# Editing an antibody Fv against the calponin-homology domain of Rac guanine nucleotide exchange factor B

The target is this domain of the *Dictyostelium discoideum* protein: PEDMKDLKDWINHHLRAHHSLQIGSDMSNDLRNGVTLLTLLEELTLQKVGIFAREPVLPWHFMQNICLLLNFLRENSVHNVSDISPHDLFNGDIHSLCMITRLIRENFD

The starting binder is an Fv, made of heavy-chain and light-chain variable domains: VH: QVQLVQSGAEVKKPGASVKVSCKASGYTFTRYLINWVRQATGQGLEWMGWINPNRGTTGYAQKFQGRVTMTRNTSISTAYMELSSLRSEDTAVYYCARALRVILDGAFDYWGQGTTVTVSS VL: QSVLTQPPSVSAAPGQKVTISCSGSSSNIRLQYVSWYQQLPGTAPKLLIYDNSNRPSGIPDRFSGSKSGTSATLGITGLQTGDEADYYCGTADLGDNNEQVFGGGTKLTVL

In silico complex, binder last:
Amino acid sequence: PEDMKDLKDWINHHLRAHHSLQIGSDMSNDLRNGVTLLTLLEELTLQKVGIFAREPVLPWHFMQNICLLLNFLRENSVHNVSDISPHDLFNGDIHSLCMITRLIRENFD
Amino acid sequence: QVQLVQSGAEVKKPGASVKVSCKASGYTFTRYLINWVRQATGQGLEWMGWINPNRGTTGYAQKFQGRVTMTRNTSISTAYMELSSLRSEDTAVYYCARALRVILDGAFDYWGQGTTVTVSS
Amino acid sequence: QSVLTQPPSVSAAPGQKVTISCSGSSSNIRLQYVSWYQQLPGTAPKLLIYDNSNRPSGIPDRFSGSKSGTSATLGITGLQTGDEADYYCGTADLGDNNEQVFGGGTKLTVL
């Protein structure tokens, strides 16, 4: 609960030049398409993460982004990624979204 | 303030190579991709590829794969594009352009003045 | 044979409004941010619009952008003779090779 606000503020700080990606009141909906977290990884690592839809509209676009996100973390030796269900991220499960956000912060900040 | 200054015009014979430089100033060179775009006389813009100045990694348009090499020297904030096996259809103005952000999103906010490359026998 | 299709030319009188279309596909405009560039004769392109509708600092609000489906539109109001230029749309294409693509360009004449 308190951690959720802290994670939101952290994301918005690092993405301050990305006006369209600022997280509002519905963090679950704002993160579930994968765009914000992929963009965050690009900003933190200063490298291209991969090819992804920047304005996805269909569920399979969301899932492709989510899978790319999880693959990037695995390829960069982030531990405990296997504990995170792509399905839960796609459905906007706030616990899973906070968990992956914490992993990103712990490993790339 | 932000400025990209390119090397001067080149005249080359078919089969030769050309290397165009792009010196950046007014910003942190390593935080933004540099893209290369060319434009033949009376024609549109044609994207050639990008370089990440921080990592030295590149991505090339398929049309130029195998003929283009993009490099940089971070100590002098300069990006380079080398095009080999030149043909007359490579005659164009070559631009460097800074991507708005680290990510590739098709927005190039600052452009060099252009370098005319003429390929003739 | 640009991936993005623009009309070759448009014209309107000073003070009028013009729109320039950019037609793409589900592998580019639908899923990616669109940018617009102005190229005055003999000069490098200049960014007018990024992220579909945002103006960089220094671009007057008479320039506007929008996107709907697989098409994007640049709007210019209060036309001035200094607006005569070539205009290009640009975006990323997720097709075979994640490349940057531009429209073929539109020549604007102010009559």

The site centres on a target loop that carries hydrophobic L46, I51, F52 and A53 alongside charged K48, R54 and E55. The heavy chain covers the L46 end and reaches target H18 and E42, while the light chain lies along the stretch from I51 to E55.

Binder residues are labelled heavy-chain or light-chain and numbered sequentially along each chain, without an antibody numbering scheme. Every structure and every shift in binding here comes from computation, and none has been measured. Each round edits the incumbent, the best design so far.

## Round 1: light-chain L94K

Predicted affinity falls with light-chain L94K. The leucine, in CDR-L3, rests against target I51, F52 and A53. A charged lysine probably suits that greasy patch poorly, though the variant has no reliable structure to confirm it.

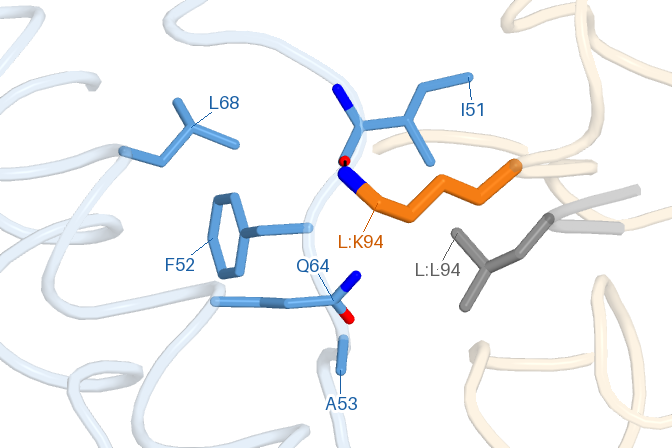
Light-chain L94K near target I51, F52 and A53, with the old side chain in gray, the new one in orange and target residues in blue. Throughout, dashed lines are the polar contacts of just the one model drawn; some don't hold up in repeat predictions, and the text doesn't count them.

## Round 2: light-chain Q32Y

Light-chain Q32Y has a negative predicted effect. This CDR-L1 glutamine hydrogen-bonds to the backbone of target F52 and leans on R54. The tyrosine's placement is uncertain, but its rigid ring may be unable to reproduce that bond.

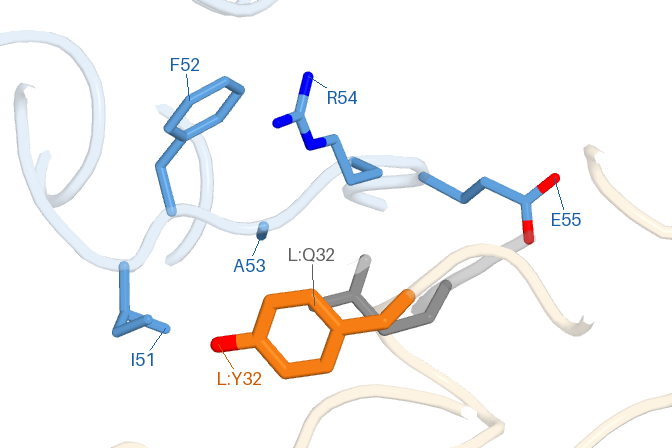
Light-chain Q32Y beside target F52 and R54.

## Round 3: light-chain R30F

Computed binding goes down with light-chain R30F. The CDR-L1 arginine only grazes target E55 and V57, and the variant cannot be placed with confidence, so the contacts leave this loss unexplained.

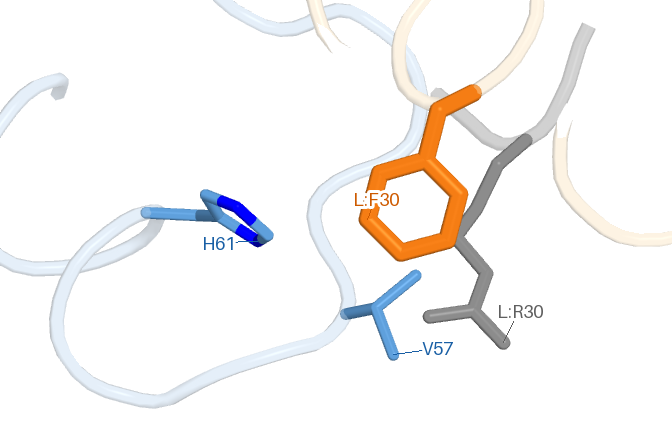
Light-chain R30F with target V57 and H61.

## Round 4: heavy-chain R55Y

Heavy-chain R55Y leaves predicted affinity about level. The CDR-H2 arginine touches and hydrogen-bonds to target Q47. Tyrosine instead bonds to the backbone of target T45 and lies against L46 and Q47, while heavy-chain I103 loses touch with target T39. The trade looks even, and the starting design remains the incumbent.

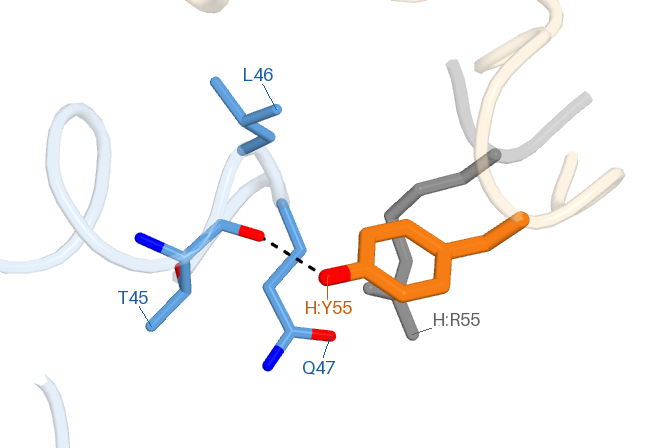
Heavy-chain R55Y alongside target T45, L46 and Q47.

## Round 5: light-chain L31R and L94Y

Together, light-chain L31R and L94Y lower predicted affinity. Light-chain L31, in CDR-L1, nestles against target A53 and H61, and its backbone hydrogen-bonds with those of target R54 and E55. Replacing both leucines plausibly disturbs the packing around target A53, but the new arrangement is unresolved and neither substitution can be blamed alone.

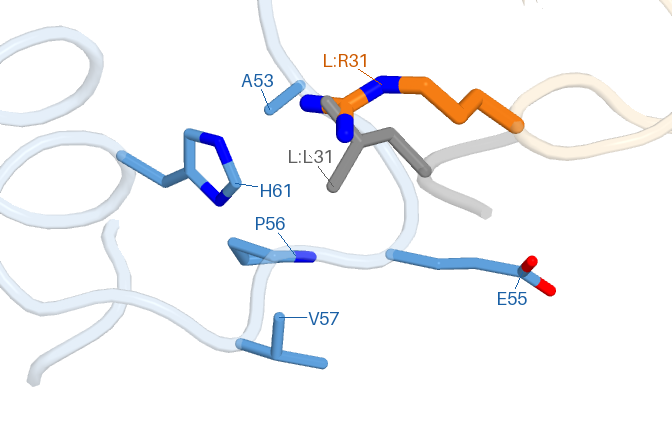
Light-chain L31R near target A53, E55 and H61.

## Round 6: light-chain Y33F

The predicted effect of light-chain Y33F is negative. This CDR-L1 tyrosine lies against target R54 and E55. Phenylalanine lacks only the hydroxyl, which may suit such charged neighbours, but no specific hydrogen bond accounts for the loss and the variant's pose is uncertain.

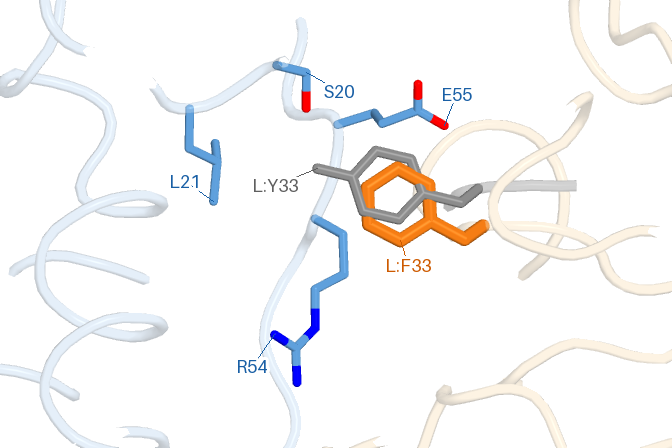
Light-chain Y33F beside target R54 and E55.

## Round 7: light-chain Q32E

With light-chain Q32E, computed binding goes down. Glutamate keeps glutamine's shape but cannot donate a side-chain hydrogen bond. There is no dependable pose, though both substitutions at this position suggest that the amide's bond to the target F52 backbone matters.

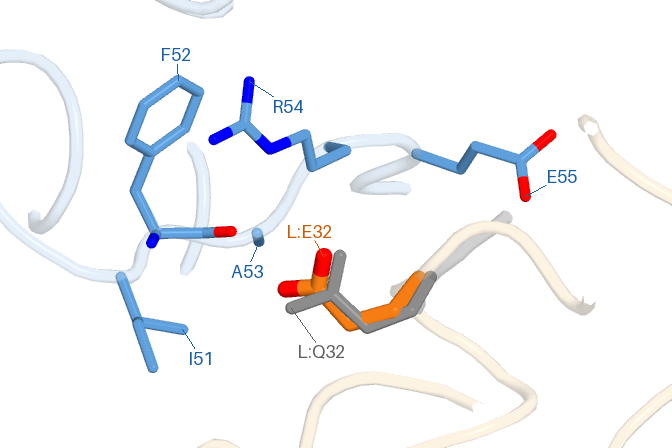
Light-chain Q32E with target F52, R54 and E55.

## Round 8: light-chain N98D

Predicted affinity rises with light-chain N98D, which becomes part of the incumbent. Aspartate keeps this CDR-L3 position's contact with target I51 and adds a salt bridge to target K48. Gaining a complementary charge with almost no change in size likely explains the result, even though heavy-chain I103 slips off target T39.

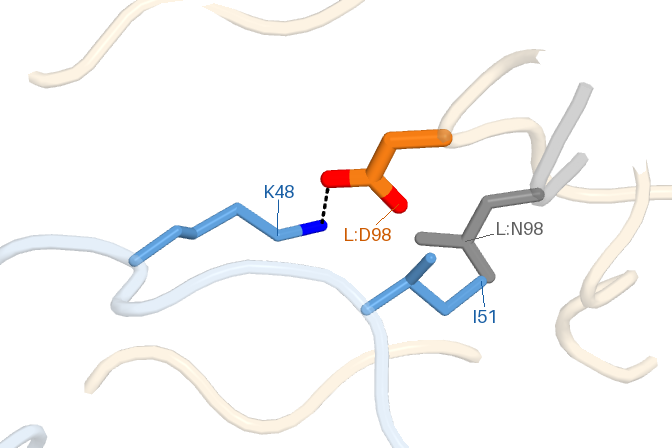
Light-chain N98D beside target K48 and I51.

## Round 9: light-chain L31N

Light-chain L31N sends computed binding sharply down. Asparagine could in principle keep the backbone bonds to target R54 and E55, but it is a polar stand-in for leucine against target A53 and H61. Lost hydrophobic packing is a reasonable guess, with no trustworthy structure to check it against.

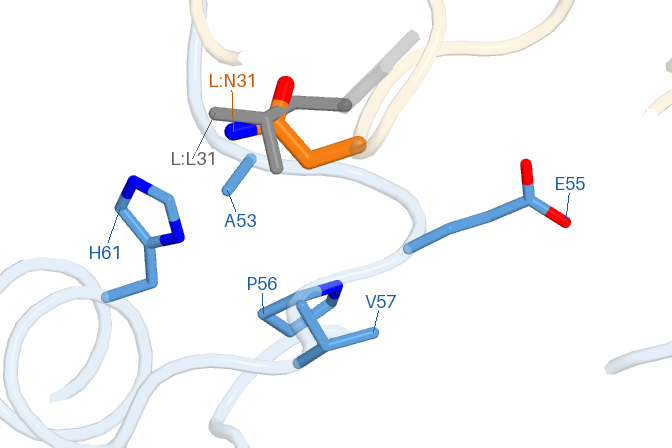
Light-chain L31N near target A53, E55 and H61.

## Round 10: light-chain D98W

Predicted affinity falls steeply with light-chain D98W. Tryptophan cannot form the salt bridge to target K48, and its bulk may crowd target I51. Where the ring would settle is unclear.

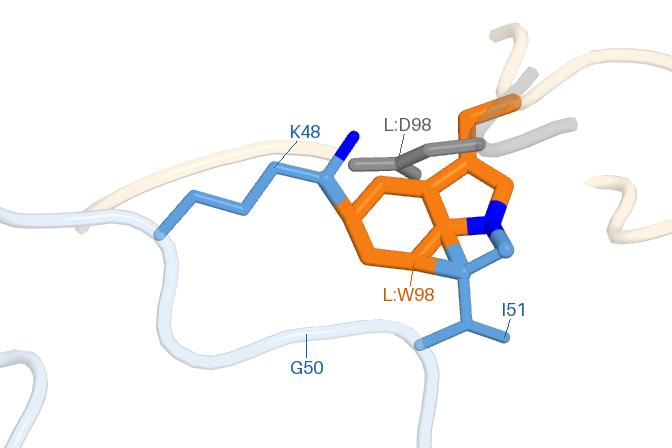
Light-chain D98W with target K48, G50 and I51.

## Round 11: heavy-chain I34M and light-chain D98R

Pairing heavy-chain I34M with light-chain D98R has a negative predicted effect. The CDR-H1 position makes no lasting target contact as either isoleucine or methionine. The arginine touches target I51 and bonds to its backbone, but gives up the salt bridge to K48. Charge reversal is the likelier cause, although this round does not separate the substitutions.

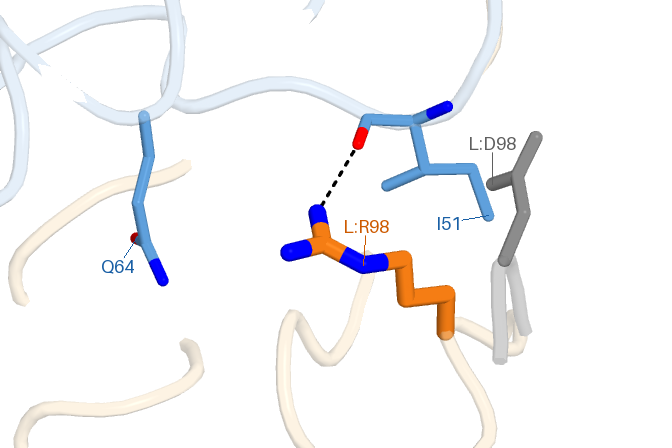
Light-chain D98R near target I51 and Q64, with the old binder laid onto the new pose.

## Round 12: heavy-chain L104Y

Computed binding goes up with heavy-chain L104Y, and the substitution is kept. The CDR-H3 leucine hardly reaches target R54, whereas tyrosine rests against it, plausibly because an aromatic face pairs well with arginine. Nearby, heavy-chain N54 gains contact with target L46 as heavy-chain V102 loses it.

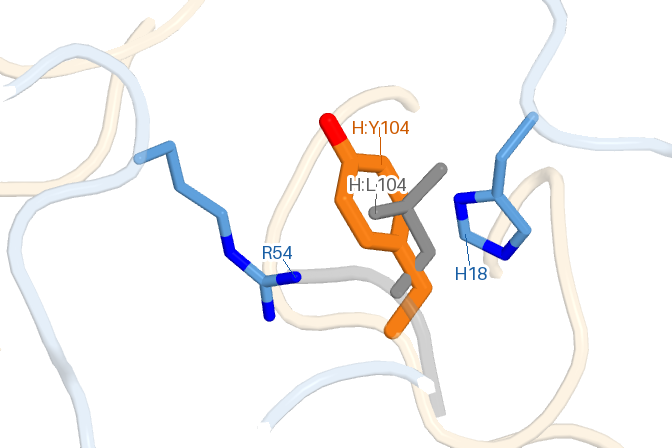
Heavy-chain L104Y with target H18 and R54.

## Round 13: heavy-chain V102Y

Heavy-chain V102Y makes predicted affinity fall. In the incumbent, this CDR-H3 valine sits against target E43. Tyrosine meets target L46 instead, while heavy-chain N54 loses that residue and heavy-chain L33 loses target K48. The larger ring seems to make its contact at its neighbours' expense.

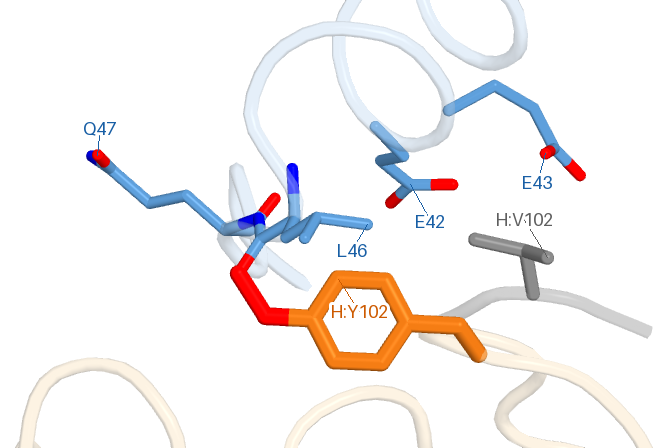
Heavy-chain V102Y near target E43 and L46.

## Round 14: heavy-chain R55Y and I103S

The predicted effect of heavy-chain R55Y plus I103S is strongly positive, and both join the incumbent. The tyrosine keeps the arginine's current contacts, a bond to the target T45 backbone and packing against Q47, and adds target L46. The isoleucine lay against target E42, L46 and K48. Serine stays by E42, hydrogen-bonds to target H18 and uses its backbone to bond with target E43.

Next door, heavy-chain Y104 leaves target R54 to lie against E42 and Q47 and bond to the L46 backbone, while heavy-chain R31 loses target L46. A small polar residue may let CDR-H3 settle differently. Heavy-chain R55Y alone was neutral in round 4, which points toward the serine, but that was an earlier design and the two may cooperate.

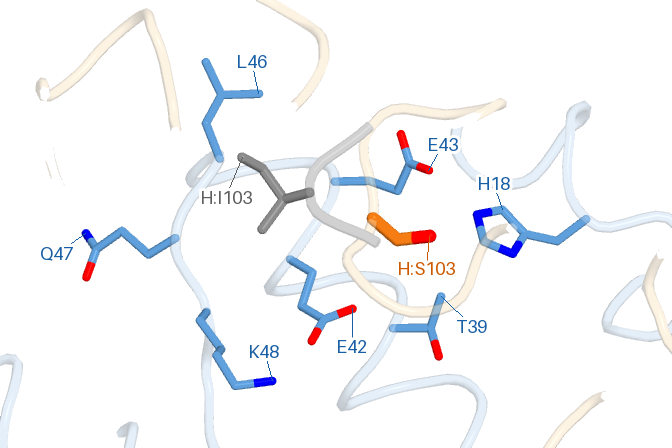
Heavy-chain I103S among target H18, E42, E43, L46 and K48.

## Round 15: heavy-chain Y104R

Computed binding goes down with heavy-chain Y104R. The tyrosine fits against target E42, Q47 and K48 and bonds to the backbones of L46 and K48. Arginine turns toward target H18 and bonds to the A17 backbone.

Heavy-chain R101 trades its hydrogen bond to target H18 for a salt bridge with E43, and the packing around target L46 reshuffles. These gains apparently do not make up for the tyrosine's network.

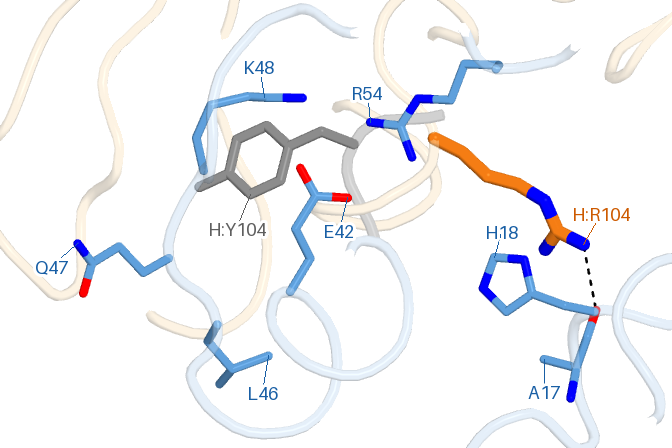
Heavy-chain Y104R with target A17, H18, E42, Q47 and K48.

## Round 16: heavy-chain D105E

Predicted affinity falls with heavy-chain D105E, so the incumbent stands. The CDR-H3 aspartate forms a salt bridge with target R54. The longer glutamate bridges to both K48 and R54 and touches I51, but brings its charge close to target E42. Contacts around target L46 shift, and heavy-chain R101 loses target A17 and its bond to H18. Repulsion and rearrangement may outweigh the extra bridge.

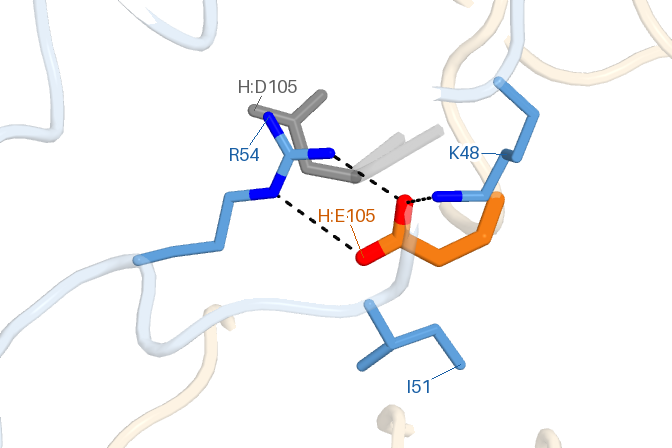
Heavy-chain D105E near target K48, I51 and R54, with the old binder laid onto the new pose.

## The final design

The best design is the one from round 14: VH: QVQLVQSGAEVKKPGASVKVSCKASGYTFTRYLINWVRQATGQGLEWMGWINPNYGTTGYAQKFQGRVTMTRNTSISTAYMELSSLRSEDTAVYYCARALRVSYDGAFDYWGQGTTVTVSS VL: QSVLTQPPSVSAAPGQKVTISCSGSSSNIRLQYVSWYQQLPGTAPKLLIYDNSNRPSGIPDRFSGSKSGTSATLGITGLQTGDEADYYCGTADLGDNDEQVFGGGTKLTVL

It carries light-chain N98D and heavy-chain R55Y, I103S and L104Y. Its predicted affinity is far above the starting design's, and its interface is modelled with confidence.

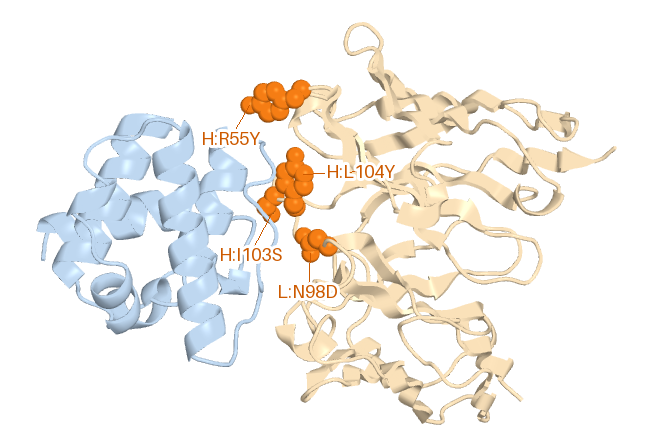
The whole final complex, with the target in pale blue, the binder in pale orange and side chains that differ from the start as orange spheres.

## What this target wants

Along target I51 to E55, the predictions favor the original light-chain residues: hydrophobic L31 and L94, the amide of Q32 and the hydroxyl-bearing ring of Y33. Light-chain N52 and K67 also engage target E55, though neither was varied.

For the target's positive charges, they favor short acids, with light-chain D98 facing K48 and heavy-chain D105 facing R54. Around target H18 and E42 to K48, the preferred combination is compact heavy-chain V102, small polar heavy-chain S103, and heavy-chain Y55 and Y104, which both pack and hydrogen-bond to the target's backbone.

The predictions argue against polar or charged replacements for the two light-chain leucines, phenylalanine at light-chain 30 or 33, and bulk or positive charge at light-chain 98. In the heavy chain, they disfavor a large ring at 102, arginine at 104 and a longer acid at 105, even though each makes new contacts.